How do you grip a surface where greasy side chains sit among charges of both signs? A binder has to cover the nonpolar patches without stranding a charge away from water or a partner. That is the problem posed by this mostly helical site on a phage tail assembly protein from Gammaproteobacteria.

Target sequence: MSQASDKTPSWMTLSSDSVMVALSKPVEMNGVVCDRLTLRAPTVRDVRAASAAGVGDDEQRELMLFASLAQISTKDLESMALKDYQRLQAGYFRLVQDDEL

Starting minibinder, 87 residues: NARLRREIREVERALRRYRRAARRLRRFLEENFPPSFSEELDELFESEEDIEEMPEFLEFWYAFMKLLFIIAELKQRKAELEAALAQ

Predicted structure:
Amino acid sequence: MSQASDKTPSWMTLSSDSVMVALSKPVEMNGVVCDRLTLRAPTVRDVRAASAAGVGDDEQRELMLFASLAQISTKDLESMALKDYQRLQAGYFRLVQDDEL
Amino acid sequence: NARLRREIREVERALRRYRRAARRLRRFLEENFPPSFSEELDELFESEEDIEEMPEFLEFWYAFMKLLFIIAELKQRKAELEAALAQ
Repeated sequence: MSQASDKTPSWMTLSSDSVMVALSKPVEMNGVVCDRLTLRAPTVRDVRAASAAGVGDDEQRELMLFASLAQISTKDLESMALKDYQRLQAGYFRLVQDDEL
Repeated sequence: NARLRREIREVERALRRYRRAARRLRRFLEENFPPSFSEELDELFESEEDIEEMPEFLEFWYAFMKLLFIIAELKQRKAELEAALAQ
């Protein structure tokens, strides 16, 4: 089973079923200020639910997916610094391996 | 049941095609935007040159995400066909 790389950024903690990313600017999540977010590994159901919710809008589908995997609202997710949102994208990219496609 | 088996083969053929496309695009993203997906992410989109590349990166990124969504739908379709065949 191949892996993309042995290296991970200092702000990323990757495991077999989740990825945690440290945020450069904390975000308020359900009234609590957090300096990290964790995305759990997606299931086929997770991906399909996000697709159904974000019909015709690639960005909206991704927001819905990440919000579900991190258990955070899309509103709170949209309040993140762009750099930190890109950290989530990178984390998700590493979380979804070729053999899981 | 010949019809169901044919549909399963068609879905499997589509899955192979989309998986191949997704793997190619994943490798392209790794080769062309490694700072975004490595320990150097914070440096990639901070210069004017990096910022000019952001729209192109997002275009390929969302193409990749779209392929993942298509693959998930095909996986579900295959599972449904297999369940129908088992009945």

Every structure and effect described here comes from a computational prediction, and none has been measured. Each candidate is made from the current lead, initially the starting design. Residues belong to the binder unless marked as the target's.

Would S36Y+E40L+E43K+F64Y make the binder better?

Prediction: Probably not; it looks far worse. The binder shifts, and R26 loses its hydrogen bond to the backbone of target F93. Of the new side chains, only Y64 keeps steady contact, so its hydroxyl may be unwelcome beside that nonpolar target ring.

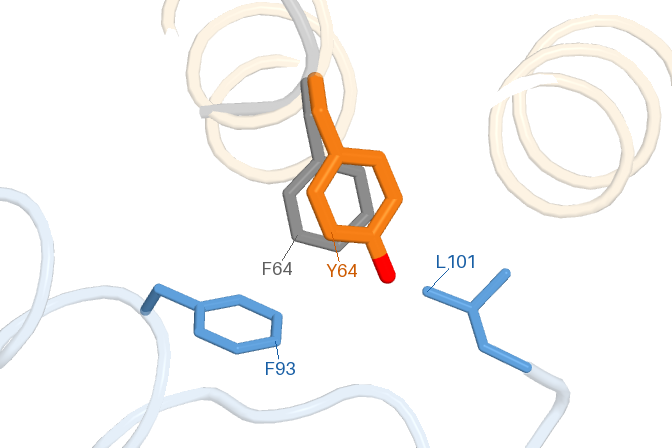
F64Y near target F93 and L101, with the old binder laid onto the new pose: old side chain gray, new orange, target blue. These views use one predicted model apiece and draw its polar contacts as dashes; the text counts only contacts that most of the models share.

Does R26Y+F57H+F69Q+A72S cost us anything in binding?

Prediction: Yes, a great deal, and no reliable pose emerges. In the current lead, R26 pairs with target D98 and donates hydrogen bonds to the target backbone, while F69 and A72 cover target V47. Both polar and greasy anchors are probably compromised.

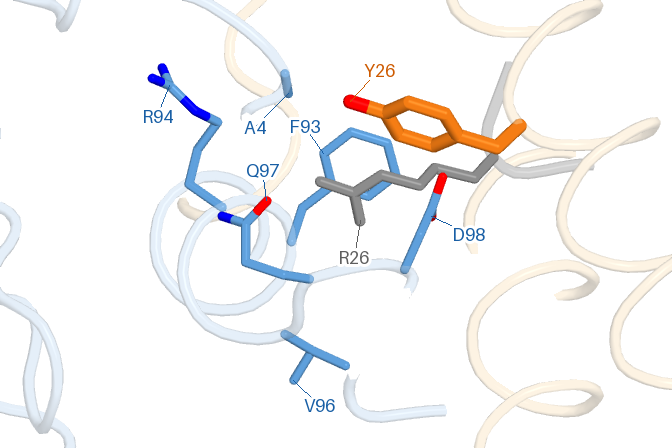
R26Y, overlaid on the earlier pose, near target F93, V96 and D98.

Is R26M+L41Y+L68Q+A72I a neutral change for binding?

Prediction: No, it's strongly detrimental. M26 still lies against target F93, but methionine cannot supply arginine's salt bridge or hydrogen bonds. Y41 hydrogen-bonds to target Q86 while giving up leucine's contacts with target W11 and R87.

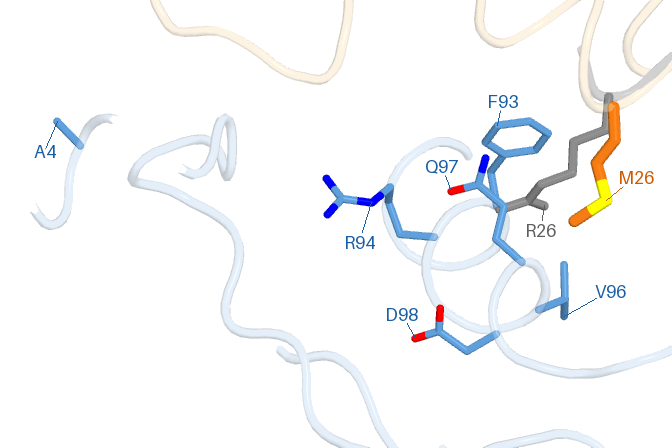
R26M beside target F93, Q97 and D98.

Is R19W+F69L+A72Y+K75V expected to enhance or reduce affinity?

Prediction: Reduce it sharply, with no dependable placement. R19 and K75 had hydrogen-bonded to the backbone of target L101 and E100, respectively. Tyrosine may also be too large for alanine's spot against target V47.

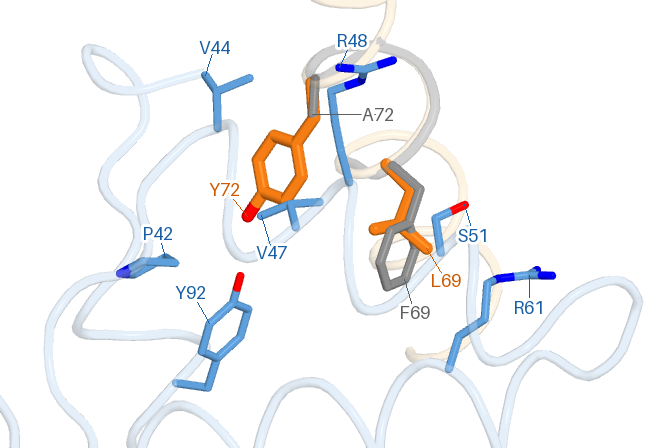
A72Y and F69L, overlaid on the earlier pose, near target V44, V47 and S51.

Does F45L+F64Y+F69R strengthen the binder's hold?

Prediction: No, binding gets much weaker, and the pose is uncertain. The replaced phenylalanines had rested on target Q86, F93 and V47, respectively. This candidate alone cannot tell us which change hurts.

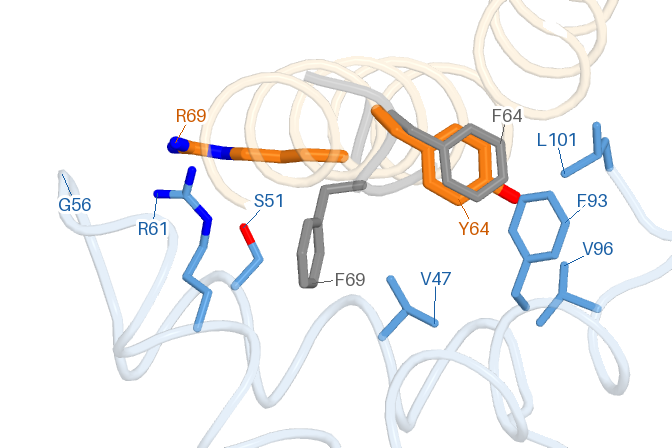
F69R and F64Y, overlaid on the earlier pose, near target V47, R61 and F93.

Would E39Q+E46N+L68E improve the binder?

Prediction: Probably not; it looks worse. N46 drops the salt bridge to target K83, and E68 puts a charge where leucine had met target L101. R26 also loses its pairing with target D98.

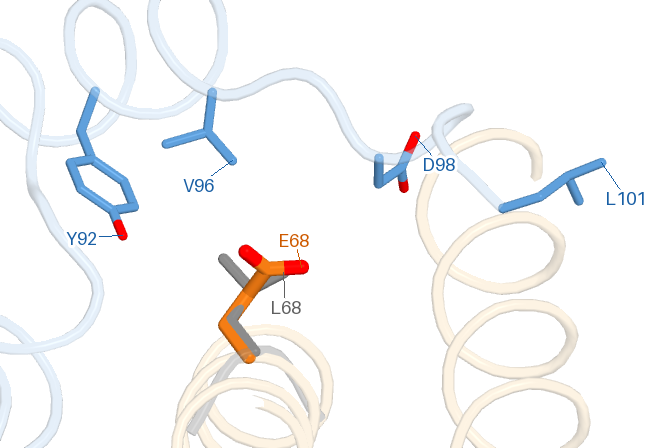
L68E among target Y92, V96 and L101.

Does L25V+F45L+D50A+F69R cost us any binding?

Prediction: No, binding roughly holds. L45 settles against target K83. R69 leaves target V47 and sits near the like-charged target R61, but a new salt bridge to target D58 may compensate. Tolerance of F45L+F69R here casts suspicion on F64Y in the earlier trio. The current lead stays.

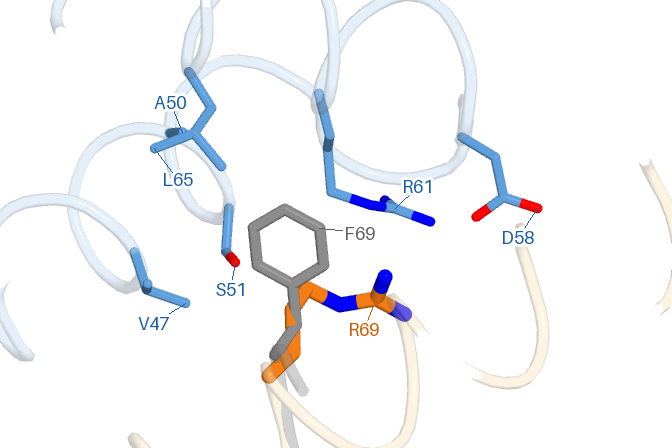
F69R near target S51, D58 and R61.

Is R23Q+L41W+W61F neutral as far as binding goes?

Prediction: No, it's very detrimental. F61 keeps touching target Q89 and F93 but lacks the ring NH that bonded to target E62, and Y62 loses its bond to that glutamate too. W41, perhaps too bulky for leucine's place, finds no stable contact.

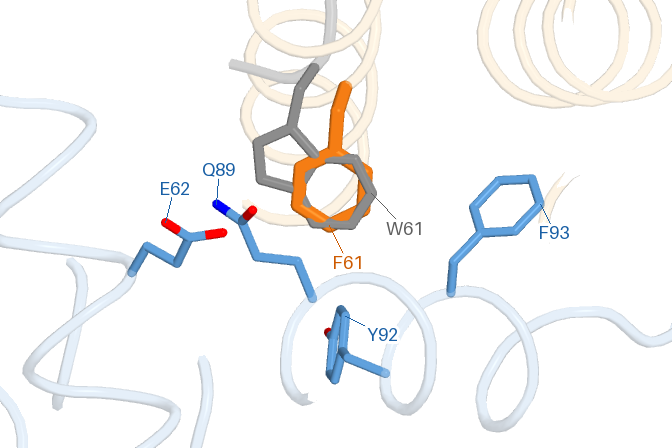
W61F beside target E62, Q89 and F93.

Should we expect R23A+E39L+D42L+F45I to raise or lower affinity?

Prediction: Lower it. L42 reaches target W11 but sacrifices the salt bridge to target R87. Target D98 loses both its contact with R23 and its pairing with R26. The added grease apparently does not repay those losses.

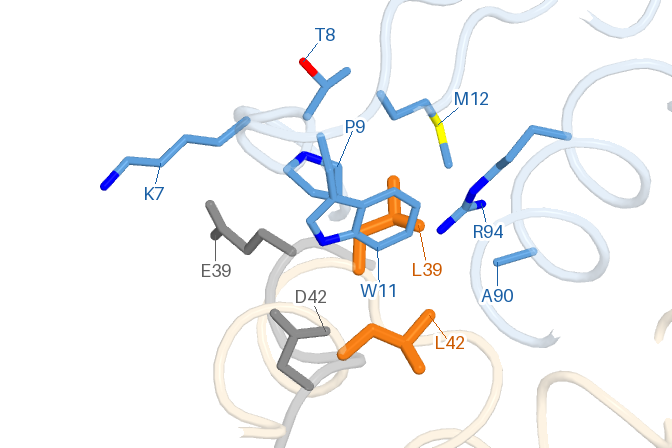
E39L and D42L near target P9 and W11.

Does R19L+E39V+F45L+Q76P tighten the grip on the target?

Prediction: No, binding gets weaker. L19 cannot hydrogen-bond to target L101 as arginine did, and R26 lets go of the backbone at target F93 and V96. P76 still touches target R48, though proline may strain the binder's third helix.

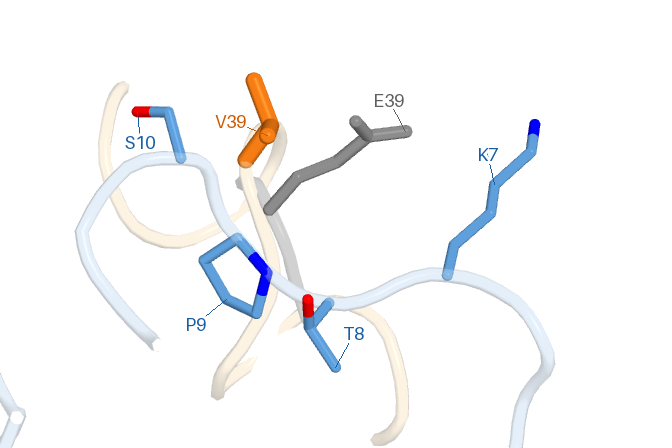
E39V beside target T8, P9 and S10.

Would L25V+F45L+Y62G+F69R make a better binder?

Prediction: Probably not; it looks far worse and has no convincing pose. Three of these mutations were tolerated alongside D50A, which points to Y62G. Glycine removes a ring that lay along target D58, E59 and E62, and tends to destabilize helices.

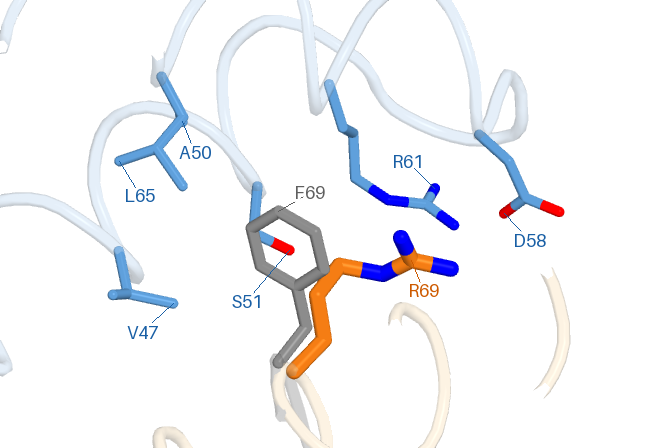
F69R, overlaid on the earlier pose, near target V47, D58 and R61.

Is there a binding cost to Y62G+F69W+E73D+K75L?

Prediction: Yes, a large one. The binder shifts, and neither G62 nor L75 stays in contact. W69 finds target L65, and D73 swaps target R48 for target R61, but these new partners seem insufficient.

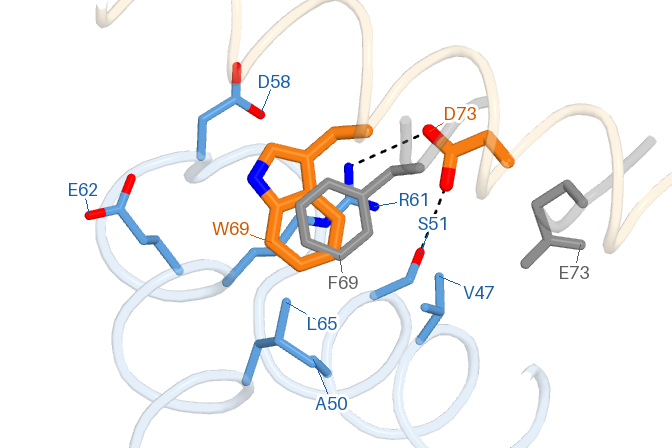
F69W and E73D near target S51, R61 and L65.

Is F57N+M65V+E73I a neutral change?

Prediction: No, it's highly detrimental, leaving the pose unresolved. Isoleucine cannot replace E73's salt bridge to target R48, and valine may be too short to reach target Y92 as M65 did.

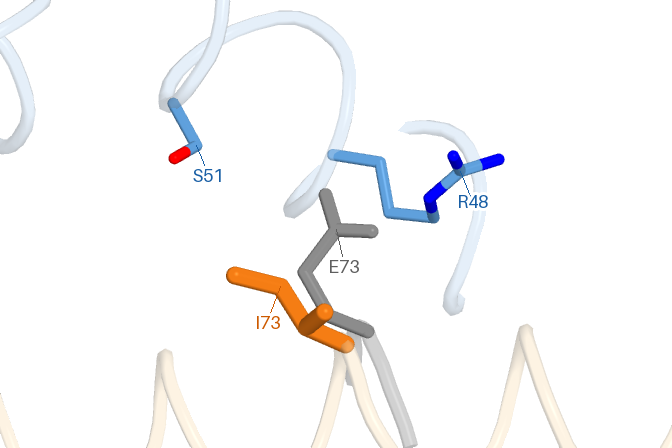
E73I, overlaid on the earlier pose, near target R48 and S51.

Is A22I+R23V+L68W+E73V likely to enhance or reduce affinity?

Prediction: Reduce it greatly, with no trustworthy arrangement of the pair. Target R48 is again denied its acidic partner, and tryptophan may crowd the place where L68 met target L101.

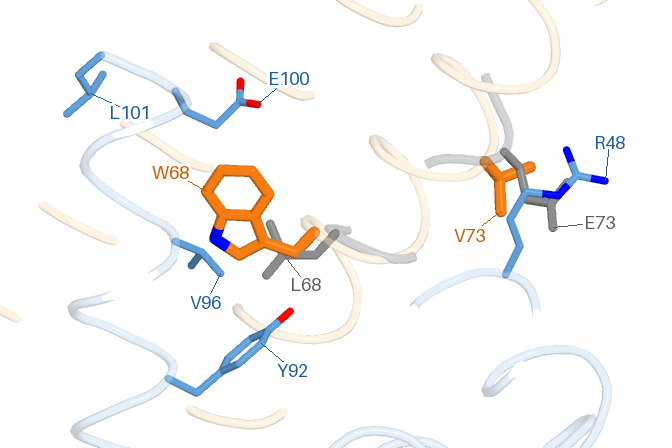
L68W and E73V with target R48, V96 and L101.

Does R26Q+E39R+F57R+F69I strengthen binding?

Prediction: No, it gets far weaker, and the binder cannot be placed with confidence. Glutamine lacks the charge that paired R26 with target D98, while isoleucine probably covers less than F69 did between target V47 and R61.

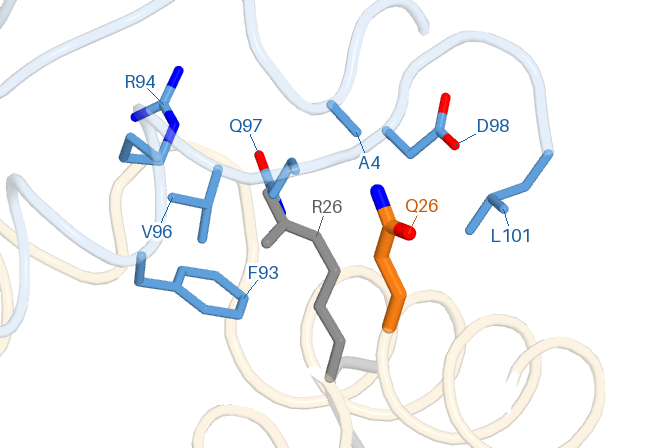
R26Q near target F93, V96 and D98.

Would E48P+E59K+K66R+Q87A make the binder better?

Prediction: Probably, yes. K66 only grazed target D58, whereas R66 lies against it and forms a salt bridge, a job suited to arginine's broad guanidinium group. The other three make no steady contact, so K66R is the likeliest contributor, though it is not tested alone. All four mutations join the current lead.

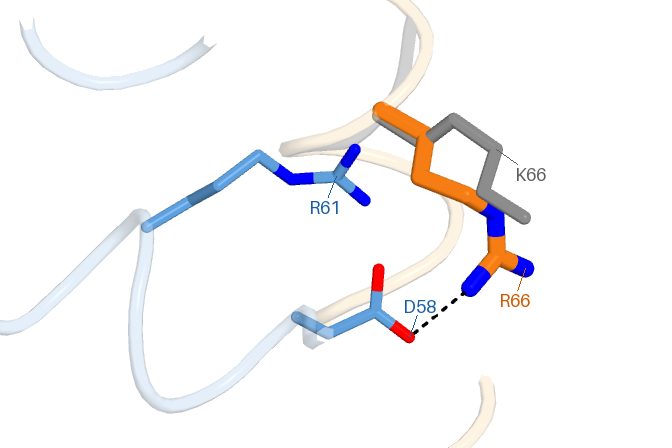
K66R beside target D58 and R61.

Does L44A+E46G+F57Y cost us anything in binding?

Prediction: Yes, binding drops. Trimming L44 removes its contact with target W11, and G46 forfeits the salt bridge to target K83. Y57 merely brushes target Q86 and Q89, while F37 comes away from target A90 and F93.

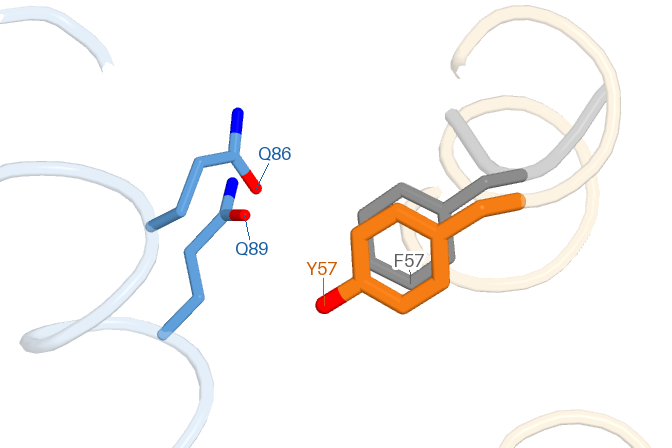
F57Y near target Q86 and Q89.

Is L29K+F64M+F69L+E73I neutral for binding?

Prediction: No, it's severely detrimental. In a shifted pose, K29 and R26 no longer rest on target F93, and M64 scarcely reaches it. Dismantling that cover is a plausible cause, as is losing the salt bridge to target R48.

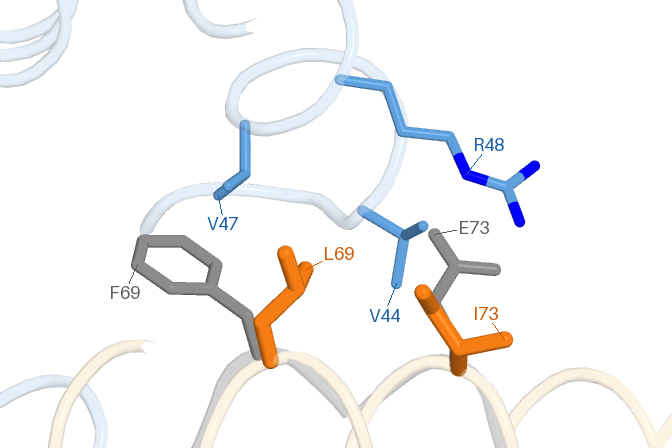
F69L and E73I near target V44, V47 and R48, with the old binder laid onto the new pose.

Is S36Y+L58R+E73D expected to enhance or reduce affinity?

Prediction: Enhance it. Two marginal positions find partners: Y36 leans on target Q86, and R58 forms a salt bridge with target E59. The shorter D73 still pairs with target R48. Hydrogen bonds appear from F37 to target R94 and from E39 to target S10, although E46 parts from target K83. No single mutation can claim the gain, and all three are kept. S36Y and E73D each appeared in a much poorer candidate, a reminder that a losing set need not condemn every member.

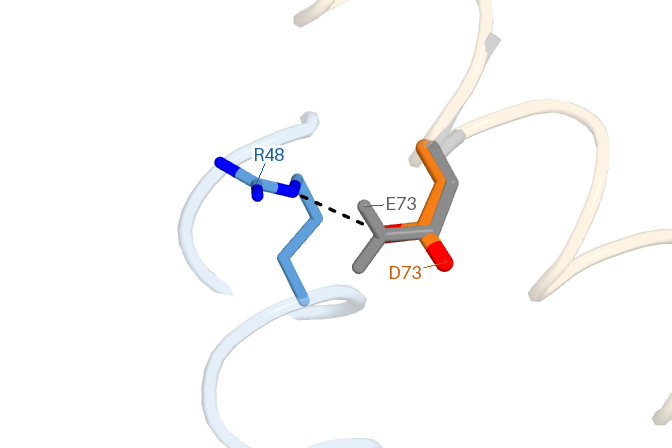
E73D beside target R48.

The best design overall carries S36Y+E48P+L58R+E59K+K66R+E73D+Q87A. It is predicted to bind far better than the starting design, with a confidently modelled interface.

Final sequence: NARLRREIREVERALRRYRRAARRLRRFLEENFPPYFSEELDELFESPEDIEEMPEFRKFWYAFMRLLFIIADLKQRKAELEAALAA

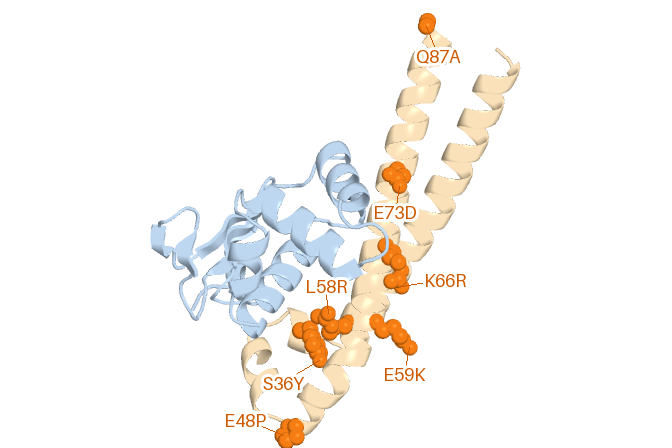
The final complex, target pale blue and binder pale orange, with side chains that differ from the start as orange spheres.

So what does this target want? The predictions favor a nonpolar cover for target F93, built from L29, F37, W61 and F64. Around it, they favor leucines at 41 and 68 against target W11 and L101, and methionine at 65 against target Y92. Positions 61 and 62 suit aromatic rings that can also hydrogen-bond to target E62. Position 69 keeps phenylalanine over target V47, though arginine is tolerated in one combination.

For the charged surface, the predictions favor matched partners: arginine at 26 for target D98 and the nearby backbone, arginines at 58 and 66 for target E59 and D58, and acids at 42 and 73 for target R87 and R48. Because mutations come in groups, the warnings are inferences: avoid replacing R26, adding a hydroxyl at 64, putting glycine at 62, removing the charge at 73, or swapping the leucines at 41 and 68 for bulky or polar side chains.